Client: The target is a helix-turn-helix protein from Pseudonocardia: MIPQARPRRRELGEVPAAERSALRAGFGSVLAAERAALGWTGADLAHRVDAHPSTVRRLESGHRRPTTSMVWRLARALRPRGTIRDRVAVDQRLRAAAGGLLVVSETRPNRRRERVRAELEAAARAAGGPVVGDQSERLGPLVVAELAREFGTWA

The starting minibinder is: MKLKRFAKAMHKVLKELGFDVEFDDFKGLFEELKNSEDPKDAEELLDAIFKIGEDQQPNEKIRKDFKIVKKAFKKVLKKIIKKKKKGGFLDF

Structure prediction before any mutation:
Amino acid sequence: MIPQARPRRRELGEVPAAERSALRAGFGSVLAAERAALGWTGADLAHRVDAHPSTVRRLESGHRRPTTSMVWRLARALRPRGTIRDRVAVDQRLRAAAGGLLVVSETRPNRRRERVRAELEAAARAAGGPVVGDQSERLGPLVVAELAREFGTWA
Amino acid sequence: MKLKRFAKAMHKVLKELGFDVEFDDFKGLFEELKNSEDPKDAEELLDAIFKIGEDQQPNEKIRKDFKIVKKAFKKVLKKIIKKKKKGGFLDF
């Protein structure tokens, strides 16, 4: 075990054997077939998604559960000259192969999103309105304004 | 062309919401929409794109933002589709 200044919280237990087998037979098999069709090793694919080679190896062997963001990154890499429809199709295939073993999200916050939300909250306060309790209601009007700016009086 | 601006706006808004997409992904969207023979196919593609972005969001409020944004873009897309149909049987 390599000591760290502040070790990350470790998940209790590894992927259970039954889940590993299911991942290997499903998601892992489809992923390996997709990269093999391009002539890529697991290391080649890992490089394309800016990940360590062990990440792809563990995904294919079932020792790591795939996340929704990783599946999208893989789909983009597996169709390097593809259209958005091609990449969506690969994403859907990979997600289907993972089934209920797909992890919906990463656990770490996205700093860019946090900055955008902080800016929207600050703007609401500066306008003299109450602090927005449900930011979803505010973003709807912002999207409409952006669409209006891009499309003019299209309606 | 309004579909090109539609694709650019979609890319910009999705990036602001935190969906990791490249502009080139959305250049292909223009071509897909331009060549679509079935309006339902175009709407299904939008549904799929937004679903991918929404499913990457752990925060429930951000997931709601994706749903609101999707509704807005689908409303605009429907208007674009109606405009393309004005010369046909359904022209009012």
């Amino acid at each position: 075990m390599i000591p760290q200044a502040r070790p990350r919280r470790r998940e209790l237990g590894e992927v259970p054997a039954a889940e590993r087998s299911a991942l290997r037979a499903g998601f892992g098999s489809v992923l390996a077939a997709e990269r093999a069709a391009l002539g890529w090793t697991g290391a080649d694919l890992a490089h394309r998604v800016d990940a360590h080679p062990s990440t792809v190896r563990r995904l294919e062997s079932g020792h790591r559960r795939p996340t929704t963001s990783m599946v999208w990154r893989l789909a983009r890499a597996l169709r390097p000259r593809g259209t958005i429809r091609d990449r969506v199709a690969v994403d859907q295939r990979l997600r289907a192969a993972a089934g209920g073993l797909l992890v919906v999200s990463e656990t770490r916050p996205n700093r860019r999103r946090e900055r955008v939300r902080a800016e929207l909250e600050a703007a609401a306060r500066a306008a003299g309105g109450p602090v927005v309790g449900d930011q979803s209601e505010r973003l709807g009007p912002l999207v409409v304004a952006e669409l209006a700016r891009e499309f003019g009086t299209w309606a | 062309m309004k579909l090109k601006r539609f694709a650019k706006a979609m890319h910009k808004v999705l990036k602001e919401l935190g969906f990791d997409v490249e502009f080139d992904d959305f250049k292909g969207l223009f071509e897909e929409l331009k060549n679509s023979e079935d309006p339902k196919d175009a709407e299904e593609l939008l549904d799929a794109i937004f679903k991918i972005g929404e499913d990457q969001q752990p925060n429930e409020k951000i997931r709601k933002d994706f749903k609101i944004v999707k509704k807005a873009f689908k409303k605009v897309l429907k208007k674009i589709i109606k405009k393309k149909k004005k010369g046909g049987f359904l022209d009012f």

Consultant: All structures and binding outcomes here come from prediction, and none is measured in an experiment.

Client: What does Val13Ile/Pro58Lys do to the binder?

Consultant: It ranks about the same, so the parent sequence stays. Ile13 rests against the target's Val143, just as valine does. In a binder loop, Lys58 trades proline's contact with the target's Ser105 for Val104 and Glu106, with no evident net benefit.

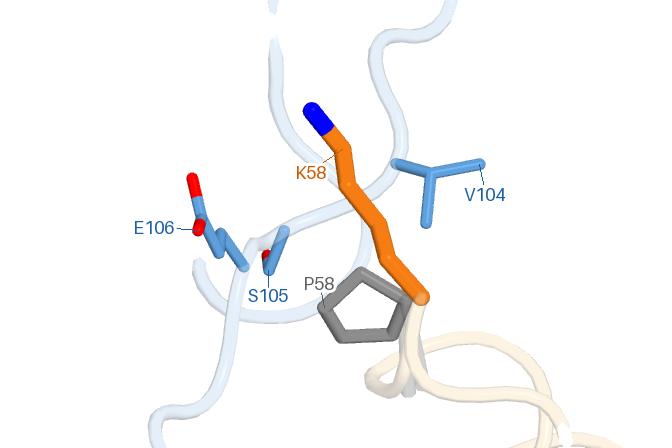
Pro58Lys near target Val104, Ser105 and Glu106, with the old binder laid onto the new pose, the old side chain gray, the new one orange and target residues blue. Throughout, dashed lines are the polar contacts of just the one model drawn; the text follows the consensus of the predictions, so the two can differ.

Client: How about Glu32Asp/Asp41Glu/Asp55Glu?

Consultant: That mutant ranks far worse and is dropped. All three keep their salt bridges, Asp32 and Glu41 to the target's Arg85 and Glu55 to its Arg95. But the shorter Asp32 loses a hydrogen bond to target Thr83, and the longer Glu55 no longer lies snugly along Arg95. Reach may matter as well as charge, though no single mutation can be blamed.

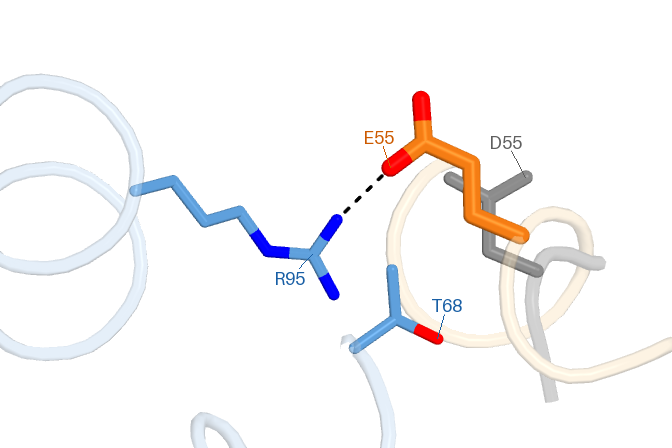
Asp55Glu with target Thr68 and Arg95.

Client: And Lys12Arg/Lys15Val, in the first helix?

Consultant: This pair ranks better and becomes the parent sequence. Lys12 has a salt bridge to the target's Glu146 but sits near its Arg149, while Lys15 is close to its Arg112. After the change, Arg12 only grazes target Val116 and Glu119, and Val15 grazes Arg112 and Arg113. With so little new contact, relief of repulsion between positive charges is a plausible explanation, and either mutation could contribute.

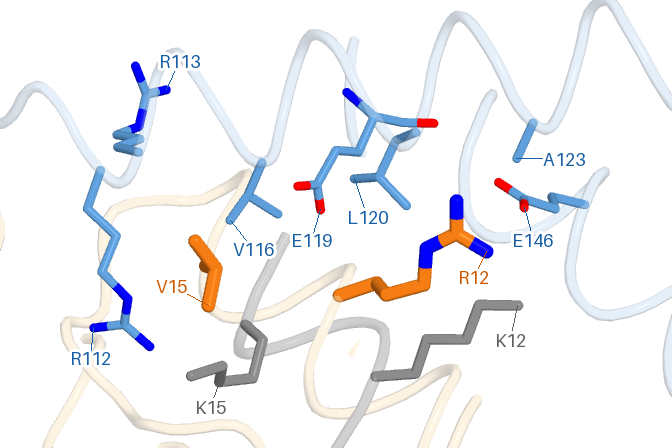
Lys12Arg/Lys15Val with target residues including Arg112, Arg113, Val116, Glu119 and Glu146.

Client: What happens with Gln56Leu/Ile68Met?

Consultant: The calculation strongly disfavors it, and the parent sequence stands. Gln56, in the third helix, touches the target's Thr68 and Ser69, whereas leucine keeps only Thr68. The binder's Met68 fits more closely than isoleucine against target Gly140 and Val144, and reaches Pro141. Putting a hydrocarbon beside two hydroxyl-bearing residues may cost more than methionine gains.

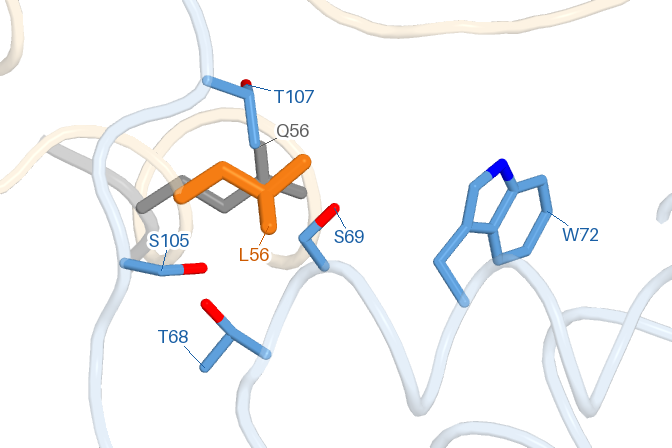
Gln56Leu with target Thr68, Ser69, Trp72, Ser105 and Thr107.

Client: What about Val15Phe/Ala48Tyr?

Consultant: It ranks far lower, and the binder cannot be placed reliably, so we discard it. In the parent sequence, Val15 lightly touches the target's Arg112 and Arg113, and Ala48 its Val88 and Gln92. There may be too little room for an aromatic ring at one or both sites, but no trustworthy contacts are available to check this.

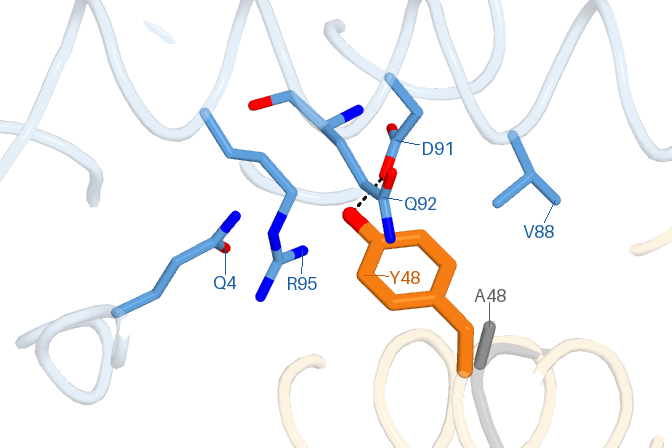
Ala48Tyr with target residues including Val88, Asp91, Gln92 and Arg95.

Client: How does Glu16His/Asp65Gln fare?

Consultant: Its rank is essentially unchanged, and it is not adopted. His16 still leans on the target's Arg117 and Leu120 but lacks glutamate's salt bridge to Arg117, and its backbone hydrogen bond is with Ser136 instead of Arg113. Gln65 keeps aspartate's bond to the backbone of target Gly140 and adds bonds to Glu137 and Leu139. The gains and losses may cancel.

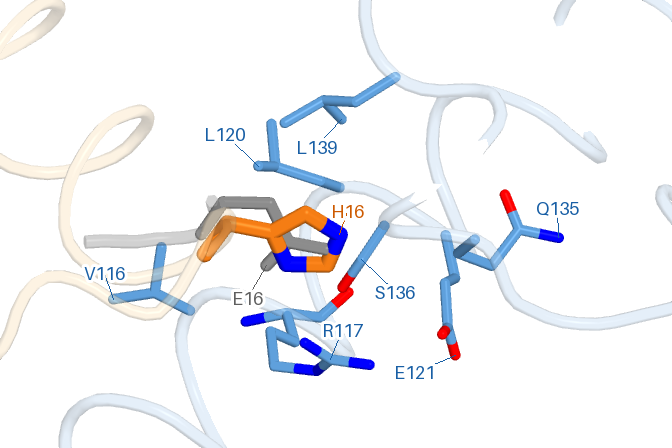
Glu16His with target residues including Arg117, Leu120, Ser136 and Leu139.

Client: And Phe6Thr/Gly28Ala/Gln56Glu?

Consultant: That is computed to be very unfavorable, so it is set aside. Thr6 loses phenylalanine's contact with the target's Phe151, Ala28 lacks glycine's faint touch on its Thr83 and Ile84, and Glu56 keeps its Ser69 but not Thr68. The binder shifts, and its Arg5 and Ala9 also leave Phe151. Removing the ring may loosen that hydrophobic patch, although the other mutations could share the responsibility.

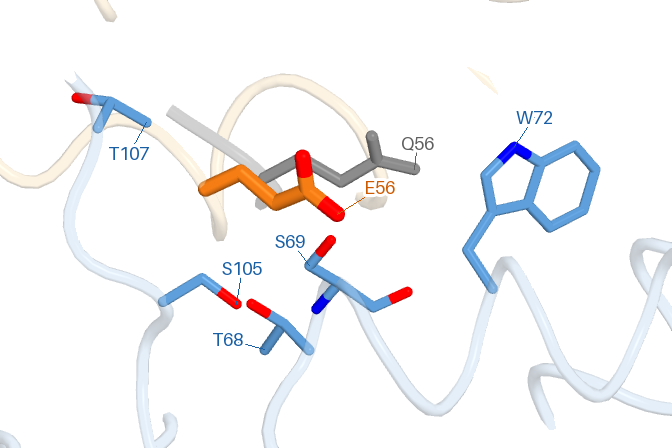
Gln56Glu near target Thr68, Ser69 and Trp72, with the old binder laid onto the new pose.

Client: What does Val15Arg/Leu45Phe give?

Consultant: It ranks much worse, with no dependable binding arrangement, and is not kept. Arginine returns a positive charge to the position beside the target's Arg112. Phenylalanine adds bulk where Leu45 already fits against target Arg85 and Val88. Repulsion and crowding are both possible, but remain guesses.

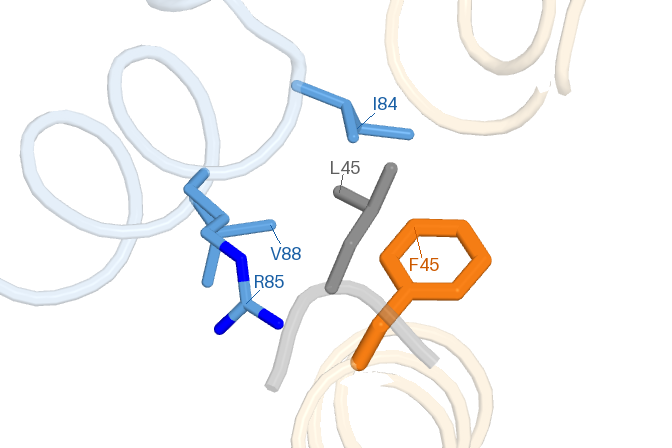
Leu45Phe with target Ile84, Arg85 and Val88.

Client: How about Val15Asp/Phe19Ala/Glu32Tyr?

Consultant: This mutant is heavily disfavored by the calculation, so the parent sequence holds. Asp15 gains a salt bridge to the target's Arg112. However, Ala19 gives up phenylalanine's contact with its Trp72, and Tyr32 replaces the salt bridge to its Arg85 with a hydrogen bond. Elsewhere, binder Ile52 leaves target Val88. The lost packing and charge pairing seem to outweigh whatever Asp15 offers.

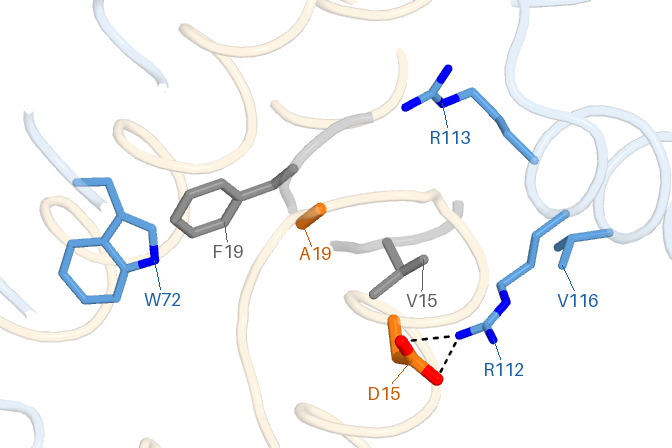
Val15Asp/Phe19Ala with target Trp72, Arg112, Arg113 and Val116.

Client: What of Leu29Met/Phe73Tyr?

Consultant: It ranks much lower and is dropped. Met29 only brushes the target's Ile84, where leucine sits firmly. In the fourth helix, Tyr73 keeps phenylalanine's contact with target Leu147 and adds Val143, but the binder moves and its Asp65 loses the bond to target Gly140. A hydroxyl may be poorly suited to that nonpolar surface, though its effect is not isolated.

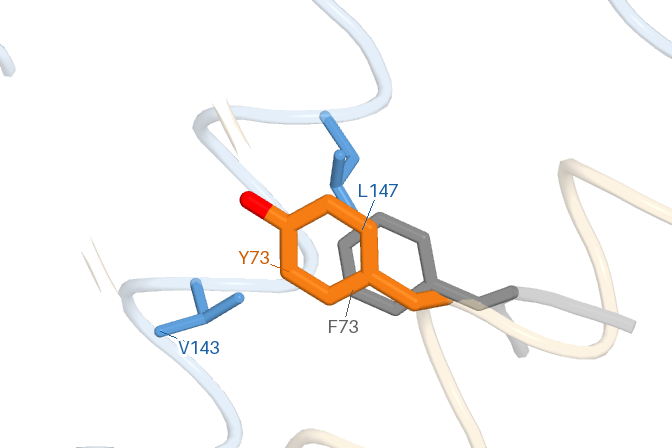
Phe73Tyr with target Val143 and Leu147.

Client: And Phe19Val/Asp20Glu, in the loop after the first helix?

Consultant: The pair is computed to be strongly unfavorable and is not carried forward. Val19 scarcely reaches the target's Trp72. Glu20 keeps a backbone hydrogen bond with Trp72 and adds one with target Arg76, but loses aspartate's salt bridge to that arginine. The binder shifts, losing contacts with target Thr68, Val88 and Phe151. Together with the Phe19Ala mutant, this suggests that Trp72 needs a large partner.

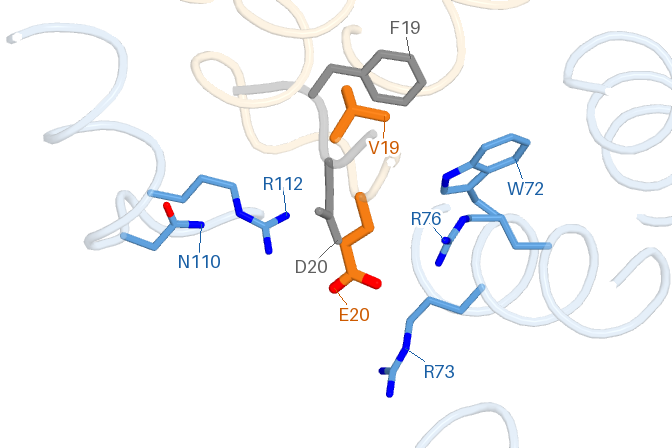
Phe19Val/Asp20Glu with target residues including Trp72, Arg73 and Arg76.

Client: What happens with Phe6Tyr/Ile52Val?

Consultant: It ranks far worse, leaving the parent sequence in place. Tyr6 extends phenylalanine's contact with the target's Phe151 to Glu150 and Trp154, and Val52 retains isoleucine's partners, target Trp72, Val88 and Asp91. A few contacts disappear elsewhere, including binder Arg5 with Phe151. Valine may fill its site less well, but the contacts do not really explain so large a drop.

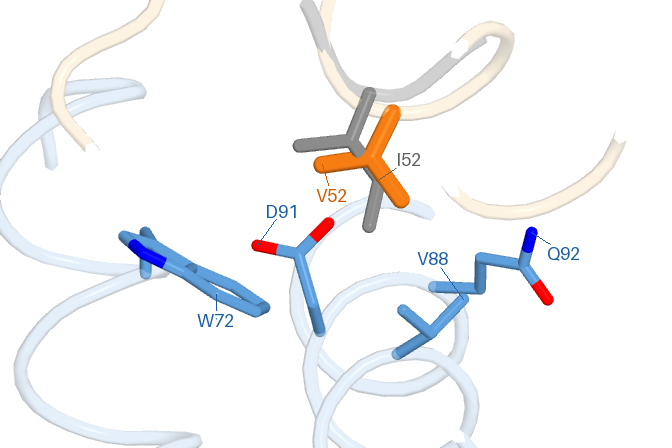
Ile52Val with target Trp72, Val88, Asp91 and Gln92.

Client: How does Glu16Leu/Asp41Ser/Ala42Val do?

Consultant: The calculation favors it, and all three mutations join the parent sequence. Leu16 gives up glutamate's salt bridge to the target's Arg117, keeps the backbone hydrogen bond with Arg113, and nestles against Val116 and Leu139. Ser41 loses aspartate's salt bridge to target Arg85, which both it and the previously uninvolved Val42 just skim. Farther away, binder Asp55 meets target Pro7 and binder Glu60 pairs with target Arg6. Leucine plausibly suits its nonpolar neighbors, but the credit belongs to the set.

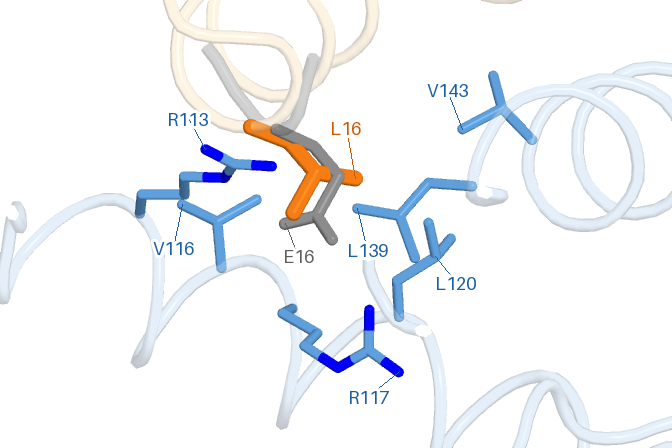
Glu16Leu with target residues including Arg113, Val116, Arg117 and Leu139.

Client: And Val13Ile/Ile49Val/Asp65Leu?

Consultant: It ranks roughly level, so the parent sequence is retained. Ile13 reaches beyond the target's Val143 to Glu146 and Leu147, and Val49 meets its Ile84 as isoleucine does. Leu65 stays against target Leu139 and Gly140 but cannot make aspartate's hydrogen bonds to their backbone. Added packing may offset those bonds.

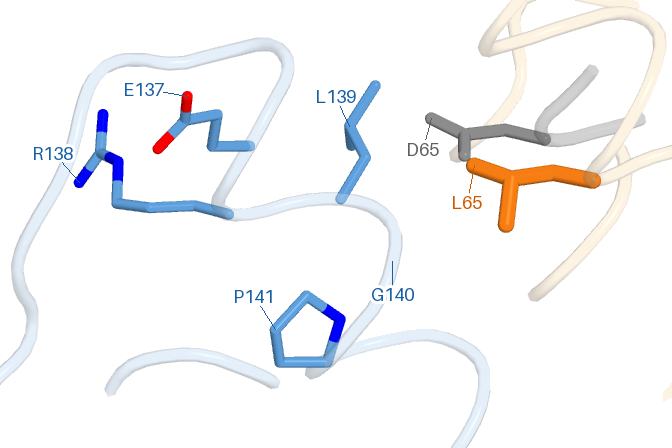
Asp65Leu with the target stretch from Glu137 to Pro141.

Client: What about Leu29Phe/Gln56Tyr?

Consultant: That is computed to be highly unfavorable, and we leave it out. Phe29 makes only slight contact with the target's Ile84, like leucine in the current parent sequence. Tyr56 keeps glutamine's contacts with target Thr68 and Ser69, adding Trp72 and a backbone hydrogen bond with Thr107. Yet the binder's contacts from Asp55 to target Pro7 and from Glu60 to target Arg6 vanish. The added bulk may disturb the fit nearby.

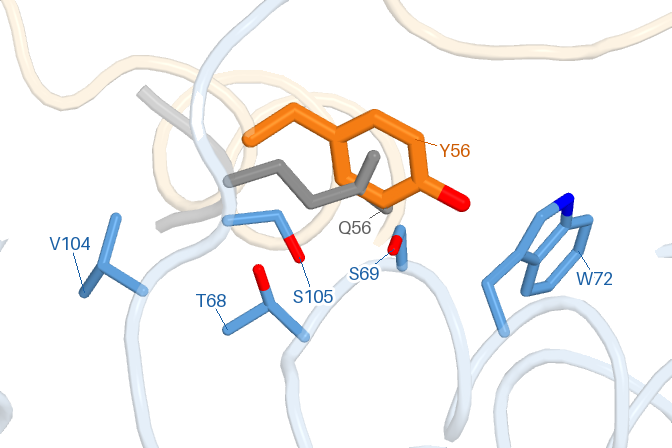
Gln56Tyr with target Thr68, Ser69, Trp72, Val104 and Ser105.

Client: Which design is best overall?

Consultant: The one carrying Lys12Arg/Lys15Val/Glu16Leu/Asp41Ser/Ala42Val, which ranks better than the start and has a confidently predicted interface: MKLKRFAKAMHRVLVLLGFDVEFDDFKGLFEELKNSEDPKSVEELLDAIFKIGEDQQPNEKIRKDFKIVKKAFKKVLKKIIKKKKKGGFLDF

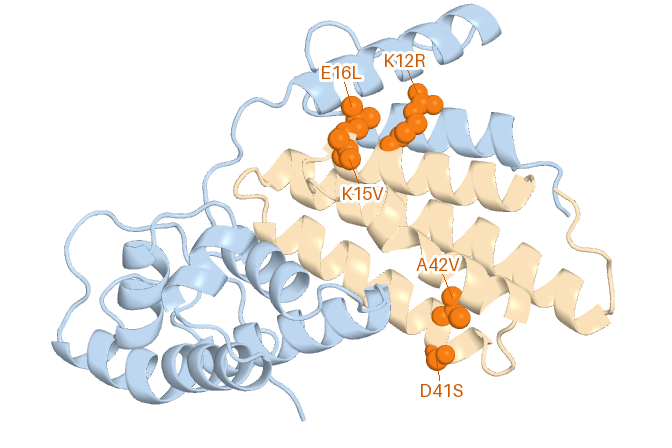
The final complex, with the target pale blue, the binder pale orange and side chains that differ from the start as orange spheres.

Client: So what does this target want from a binder?

Consultant: The predictions favor well-fitted hydrophobic side chains in two areas. In one, binder Phe19, Val21 and Ile52 meet the target's Trp72, while Leu45, Ile49 and Ile52 cover its Ile84 and Val88. In the other, binder Ala9, Val13, Leu16, Ile68, Val69, Phe73 and Val76 line the target's Val116, Leu139, Val143, Val144, Leu147 and Phe151.

Around these, the favored design sets acids against target arginines: Asp25 with Arg76 and Arg87, Glu32 with Arg85, Asp55 with Arg95 and Glu60 with Arg6. It also has a small, neutral Val15 beside target Arg112, and Gln56 against target Thr68 and Ser69. Binder positions 13 and 65 appear tolerant, and the salt bridges from 16 and 41 seem dispensable.

The calculation disfavors mutants that shrink binder Phe19 or Ile52, replace Phe6, Leu29, Glu32 or Gln56, add a hydroxyl to Phe73, put rings at 15, 45 or 48, or restore a positive charge at 15. Since these mutations all come in combination, each warning is provisional. Overall, the predictions favor a close fit and fewer like charges around target Arg112 over simply adding contacts.